Nanobody variants against a MoaD/ThiS family protein

A phenylalanine, set on a helix among acidic residues, was the most distinctive feature of the site examined on this target, a MoaD/ThiS family protein from Candidatus Verstraetearchaeota. Neighbouring loops mixed aliphatic and charged side chains. The binder was a 117-residue nanobody, and both chains were numbered sequentially, without an antibody scheme. All structures and binding outcomes were computed rather than measured.

Target sequence: MAIRIEFFATLRELLGTNSVELNCADTVGDAIFALIERFGEVFRDAVMEGEKIKEMVKILVNGRDVRELRGLETELSDGDCISIFPPVAGG

Starting nanobody: QWQLVESGGGLVQAGGSLRLSCTASGFTSLVLSWGWYRQTAGNEREWVAFISRRGSTEYADSVKGRFTISRDNAKNTVYLQMNSLKPEDTAVYYCAALLSRRWGFSWGQGTPVTVSS

This is the structural model for those sequences.
């Protein structure tokens, strides 16, 4: 299974890449777990506050906000694209 | 209400083995996936191992071939079998869990492992 993760805004600079590919993620939550595994505290601190993902972080699967789907339980299929946007100051 | 409880840490000589476990208690929903992390004093937590809901596993390069993650869904428990331990494996080990119906992850309190030479 191949899942493409695209990073946006300041995440690209923080992580040193625009995107990565994951091969072992059944759900969006698994994908976030895998990103914390790969990028460590830099990613975790950018997207997490304690045990929760920051309120202002946006995660899309194929352009759809996962909070309108099943959240972190949203299942992934081969070829899916996850887009991650970091918190931004309200505009 | 609910918590992750690690156990199995301790002092071991280099080349030895330990088996860590982490149980989600007080919670009726299945843990979707598990991770193990470790932290030495003054450093950030370092990822060690991951196991998905379906049992797919990944490991940090530093432990690959020596550590094995496994899960027992009936007990809401994850295990980390640590073989061929080295002094650089000395750390506090934490489990992490992705829980159903949560916008986040949960972390355990940590269990210390010391590997002497």

Each variant was made from, and compared with, the best design up to that point, called the baseline.

The first variant, W103R, replaced a CDR3 tryptophan that lay against target Ile53, Ile59, Val66, Arg67, Gly71 and Leu72 and hydrogen-bonded to the Ile53 backbone. The baseline was predicted to remain by far the better binder. The variant could not be placed reliably on the target. Arginine probably suited this largely nonpolar pocket poorly.

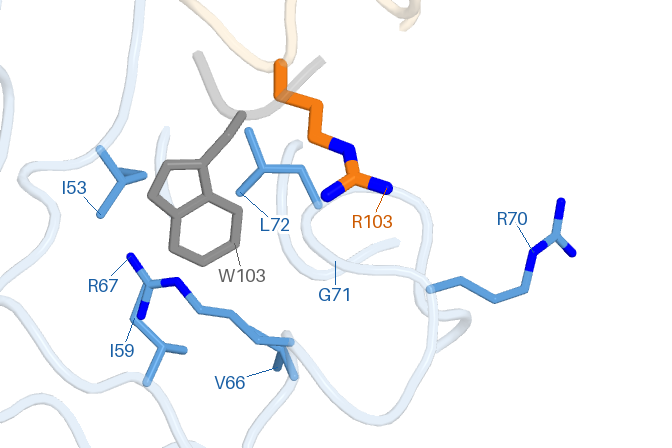
W103R beside target Ile53, Val66 and Leu72, with the old side chain gray, the new one orange and target residues blue. In every panel, a dashed line is a polar contact in that particular model; the description keeps to bonds found in a majority of the models.

F50K+E58F altered CDR2, where Phe50 touched target Asp30, Phe33 and Glu37, and Glu58 met target Cys24 near the like-charged Glu37. The pair amounted to a predicted downgrade in binding. No dependable complex emerged. Lost aromatic packing may have outweighed any relief of repulsion, although neither mutation was tested alone.

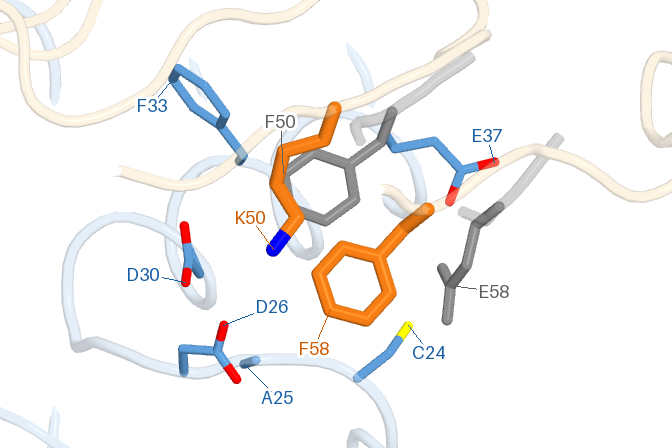
F50K+E58F with target Cys24, Asp30, Phe33 and Glu37.

L98D changed a CDR3 leucine resting on target Gly29, Phe33 and Leu72. Against the baseline, it lost heavily on modelled binding, and its position was uncertain. A carboxylate would presumably be costly to bury among these nonpolar groups.

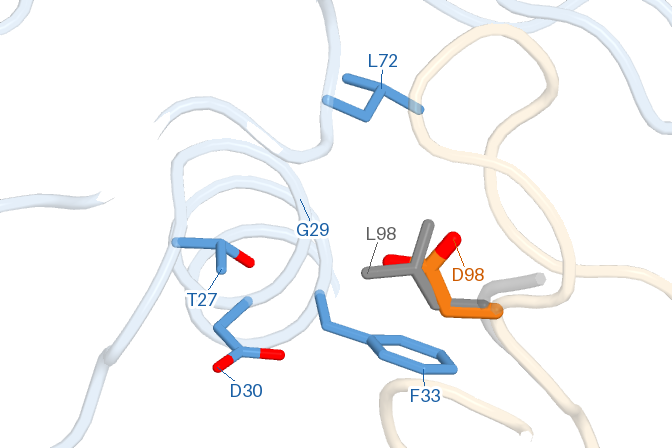
L98D laid onto the baseline pose, near target Gly29, Phe33 and Leu72.

A97L+W103Y enlarged a CDR3 alanine that grazed target Phe33 and substituted tyrosine for the pocket tryptophan. The baseline was expected to bind far better. Without a trustworthy structure, crowding by leucine could not be distinguished from poorer filling by the smaller ring.

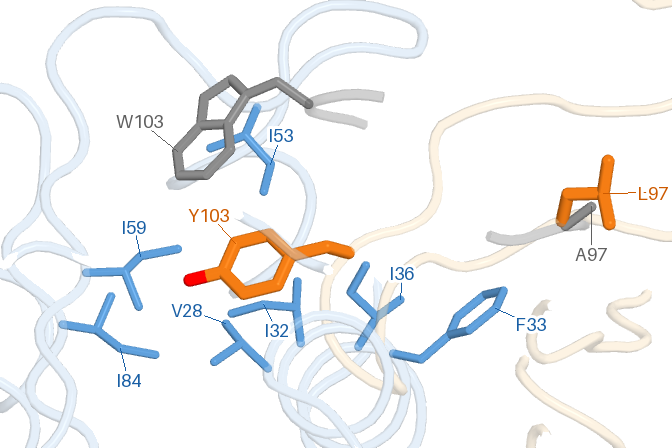
A97L+W103Y laid onto the baseline pose, near target Phe33, Ile53 and Ile59.

R54L+G104K replaced a CDR2 arginine salt-bridged to target Asp26 and a CDR3 glycine that skimmed target Glu51, Lys52, Ile53 and Leu72. This was a large downgrade in computed binding, with no settled arrangement of the chains. Losing the charge pair, or adding bulk where glycine had fitted, could have been responsible.

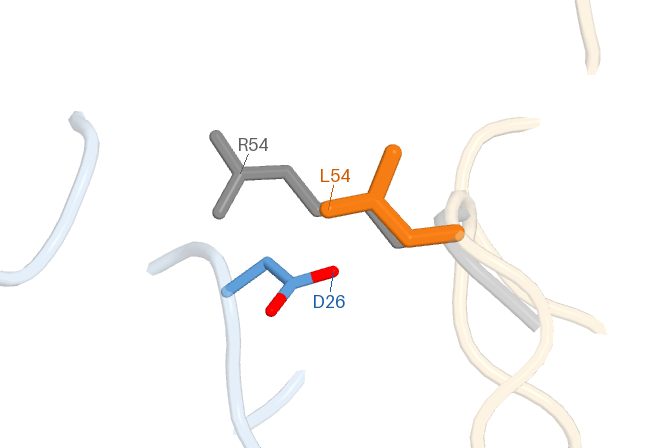
R54L laid onto the baseline pose, beside target Asp26.

W103M put methionine in place of the tryptophan lodged among target Ile53, Val66 and Leu72. It lost to the baseline by a wide margin in predicted binding, and its contacts were unresolved. Hydrophobicity alone seemed insufficient, perhaps because methionine lacks the broad face and hydrogen-bond donor of an indole.

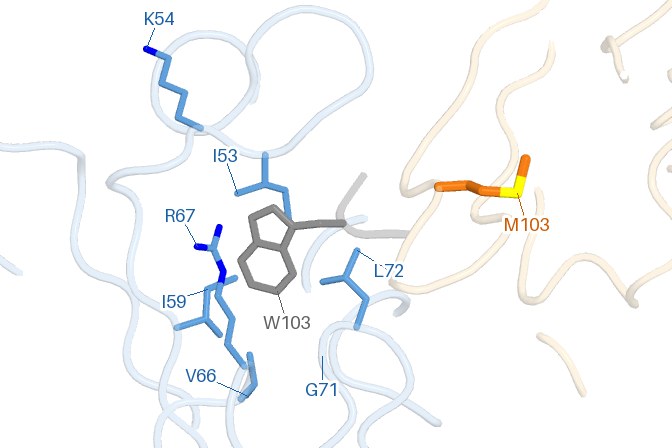
W103M laid onto the baseline pose, among target Ile53, Val66 and Leu72.

G35W replaced a CDR1 glycine that had only marginal contact with target Phe33. The variant was predicted to outperform the baseline as a binder and was carried forward. Binder Trp35 and Trp107 now packed against that phenylalanine, while Ser33 and Phe50 left it. Binder Ser52 gained packing with target Asp26 and Arg54 a salt bridge to target Glu75, whereas Trp47 lost its hydrogen bond to target Glu37. The indole probably filled space that glycine had left empty.

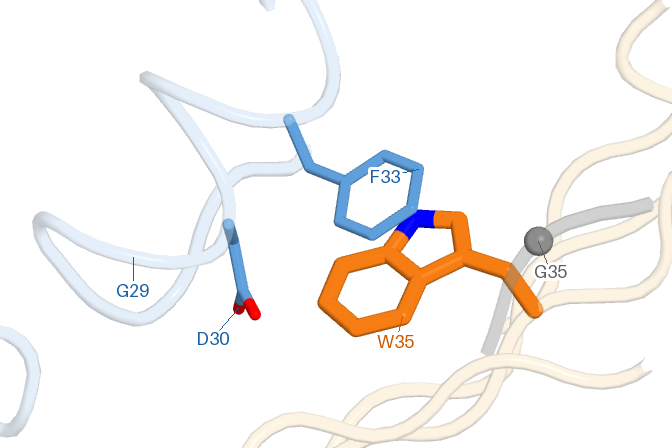
G35W with target Gly29, Asp30 and Phe33.

S100N+R101S changed two CDR3 residues beside target Glu73, which Ser100 brushed and Arg101 engaged in a backbone hydrogen bond. The predicted effect was a severe downgrade in binding. No reliable complex was obtained, leaving the cause unexplained.

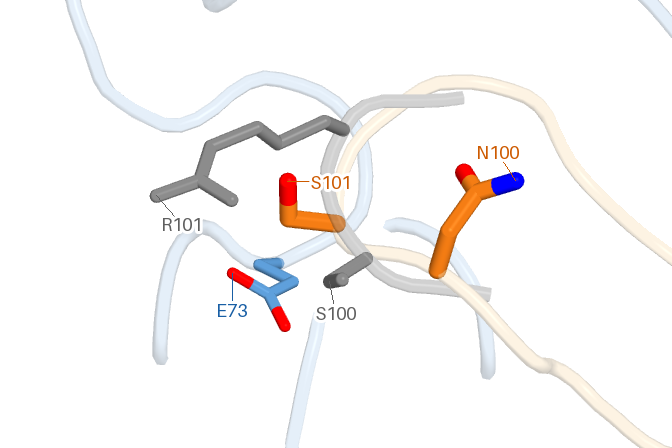
S100N+R101S beside target Glu73.

L32I exchanged a CDR1 leucine lying against target Glu73 for its isomer. It won on computed binding and became the baseline. Isoleucine touched the same residue, so the contacts did not explain the gain.

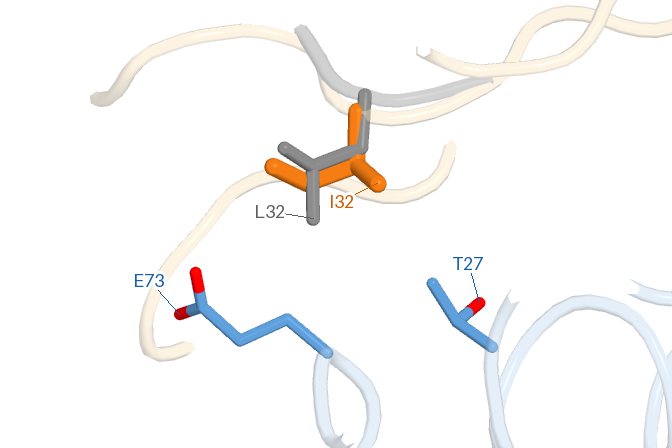
L32I with target Thr27 and Glu73.

W35G removed the CDR1 indole resting on target Phe33. The baseline was predicted to be much the better binder. Glycine held no steady contact, and binder Trp107 also left the phenylalanine, although Glu44 gained packing with target Glu41. This supported the inference that bulk at position 35 helped cover the target ring.

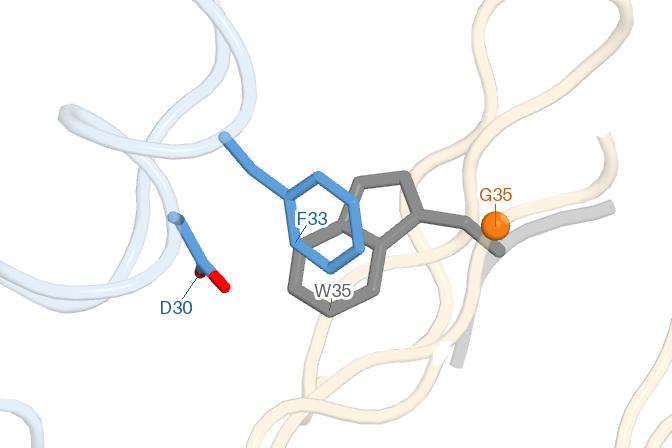
W35G with target Asp30 and Phe33.

S52N+E58Y altered CDR2, where Ser52 packed and hydrogen-bonded with target Asp26 and Glu58 touched target Cys24. The pair was a modelled upgrade to binding, and both mutations were kept. Each new residue packed against its predecessor's partner, and binder Arg54 regained a salt bridge to target Asp26. Removing negative charge near an acidic surface may have helped, but the two contributions were not separated.

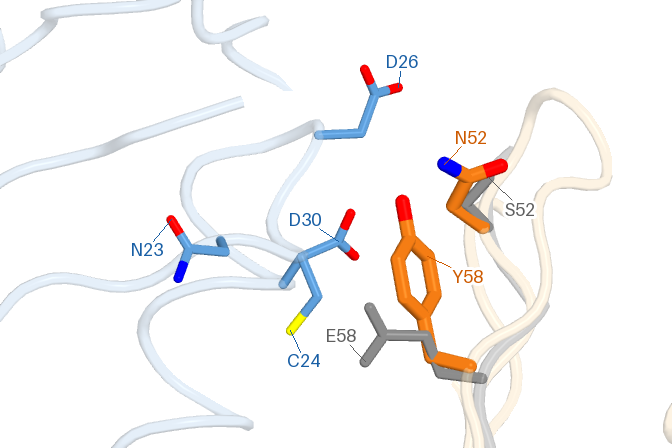
S52N+E58Y with target Cys24, Asp26 and Asp30.

I32L+Y58V restored leucine at the contact with target Glu73 and shortened the side chain meeting target Cys24. Against the baseline, it lost badly on predicted binding. Both contacts persisted and offered no explanation. Leucine had already ranked below isoleucine here, and valine's smaller surface may have added to the cost.

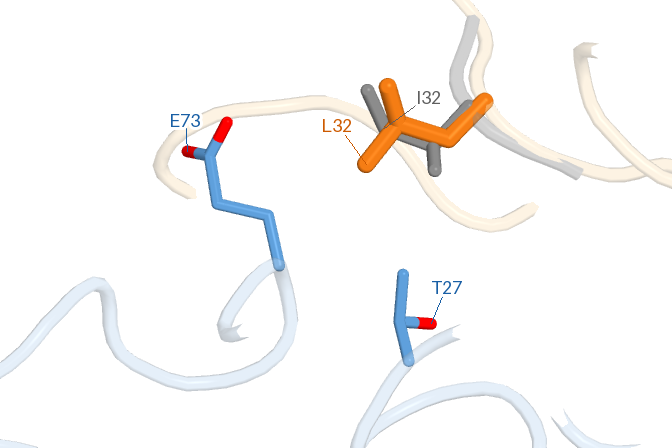
I32L with target Thr27 and Glu73.

W103S placed a small polar residue where tryptophan had spanned the pocket around target Ile53 and Leu72. The baseline was expected to remain far stronger as a binder. The variant's placement was doubtful, plausibly because extensive packing was removed with nothing to compensate.

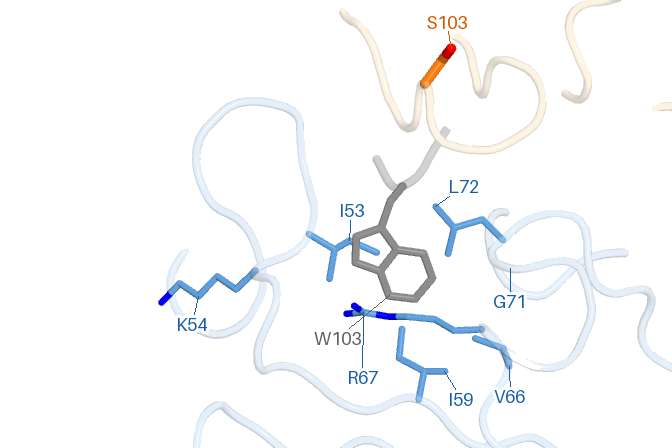
W103S laid onto the baseline pose, among target Ile53, Val66 and Leu72.

A96W+R101G changed a CDR3 alanine touching target Phe33 and the arginine sharing a backbone hydrogen bond with target Glu73. It proved an upgrade in predicted binding and became the baseline. Binder Trp96, Trp47 and Phe50 packed against the phenylalanine as Phe105 and Trp107 withdrew from it. Binder Leu98 left target Gly29, and Glu44 approached the like-charged target Glu41. Gly101 kept the backbone bond, which evidently needed no side chain. A better aromatic fit was a plausible cause, though neither mutation was isolated.

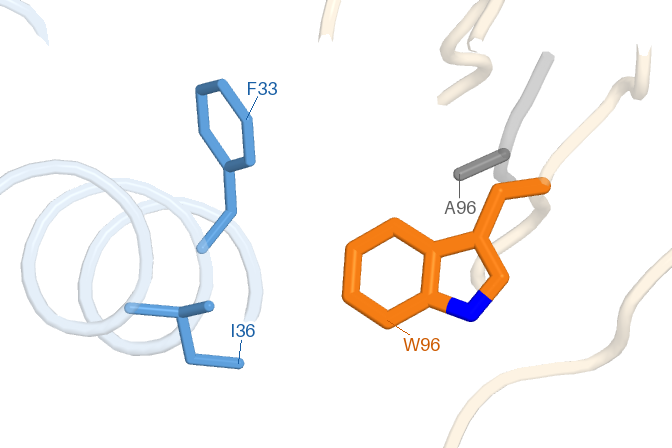
A96W with target Phe33 and Ile36.

W103D+S106Y replaced the pocket tryptophan and a CDR3 serine that by then scarcely reached target Glu51. It roughly tied with the baseline on computed binding and was not retained. Asp103 hydrogen-bonded to the backbone of target Leu72, and Tyr106 lay against target Glu51. Binder Arg102 and Trp107 lost their contacts with that glutamate, while Arg102 gained a backbone hydrogen bond with target Lys52. These new interactions may have offset the lost pocket packing, but the share of each mutation was unknown.

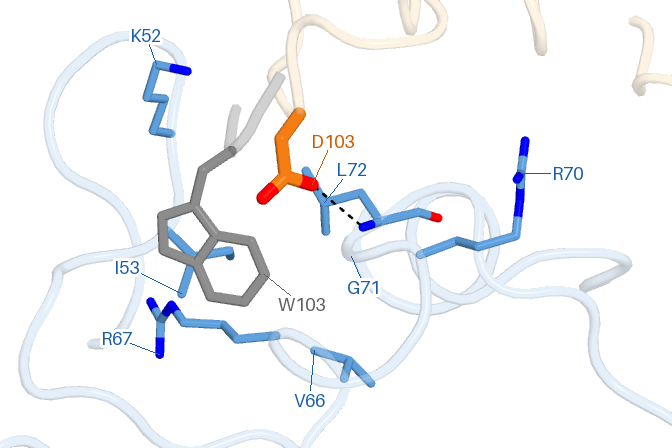
W103D with target Lys52, Ile53, Arg67 and Leu72.

R54Y+R102N removed arginines in CDR2 and CDR3 that formed salt bridges with target Asp26 and Glu51, respectively. The result was a steep downgrade in expected binding, with no credible bound structure. Loss of charge complementarity at either site, or both, was the likely reason.

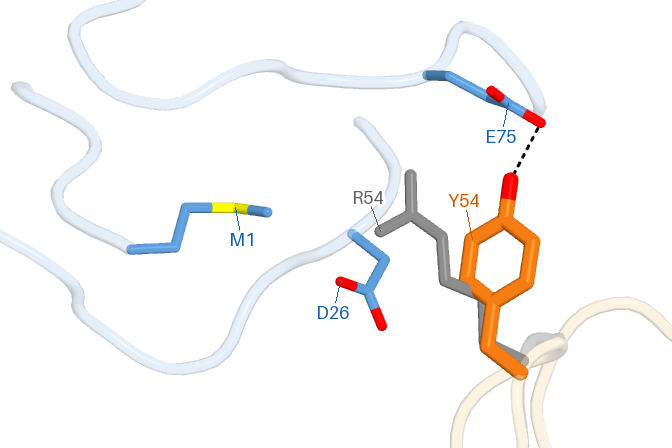
R54Y with target Met1, Asp26 and Glu75.

The best design overall carried L32I+G35W+S52N+E58Y+A96W+R101G. It was predicted to bind far better than the starting nanobody, and its interface was modelled with confidence.

Final nanobody: QWQLVESGGGLVQAGGSLRLSCTASGFTSLVISWWWYRQTAGNEREWVAFINRRGSTYYADSVKGRFTISRDNAKNTVYLQMNSLKPEDTAVYYCWALLSGRWGFSWGQGTPVTVSS

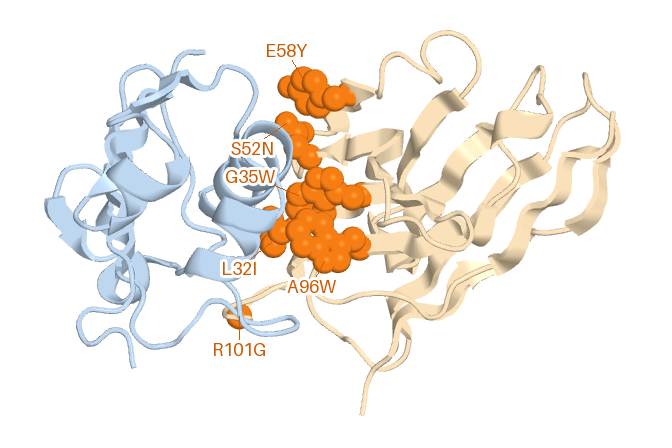
The final complex, with the target pale blue, the binder pale orange and side chains that differ from the start as orange spheres.

Taken together, the predictions favored surrounding target Phe33 with aromatic side chains. The clearest evidence was for binder Trp35, which was joined by Trp47, Phe50 and Trp96. They also favored nonpolar CDR3 residues near target Leu72, with binder Leu98 and Phe105 against it and Trp103 in the adjoining pocket. At the margins, isoleucine was preferred to leucine at binder position 32, and Asn52 and Tyr58 were favored as a pair.

The acidic rim was best matched by positive charges and hydrogen bonds. In the final model, binder Arg53, Arg54 and Arg102 paired with target Glu75, Asp26 and Glu51, respectively. Binder Ser33 hydrogen-bonded to target Asp30, Asn52 to target Asp26, and Ser100 and Gly101 to target Glu73. The predictions argued against glycine at binder position 35, aspartate at 98, and the combinations that removed Arg54 or Phe50. Replacing Trp103 was strongly disfavored except in W103D+S106Y, which only matched the baseline.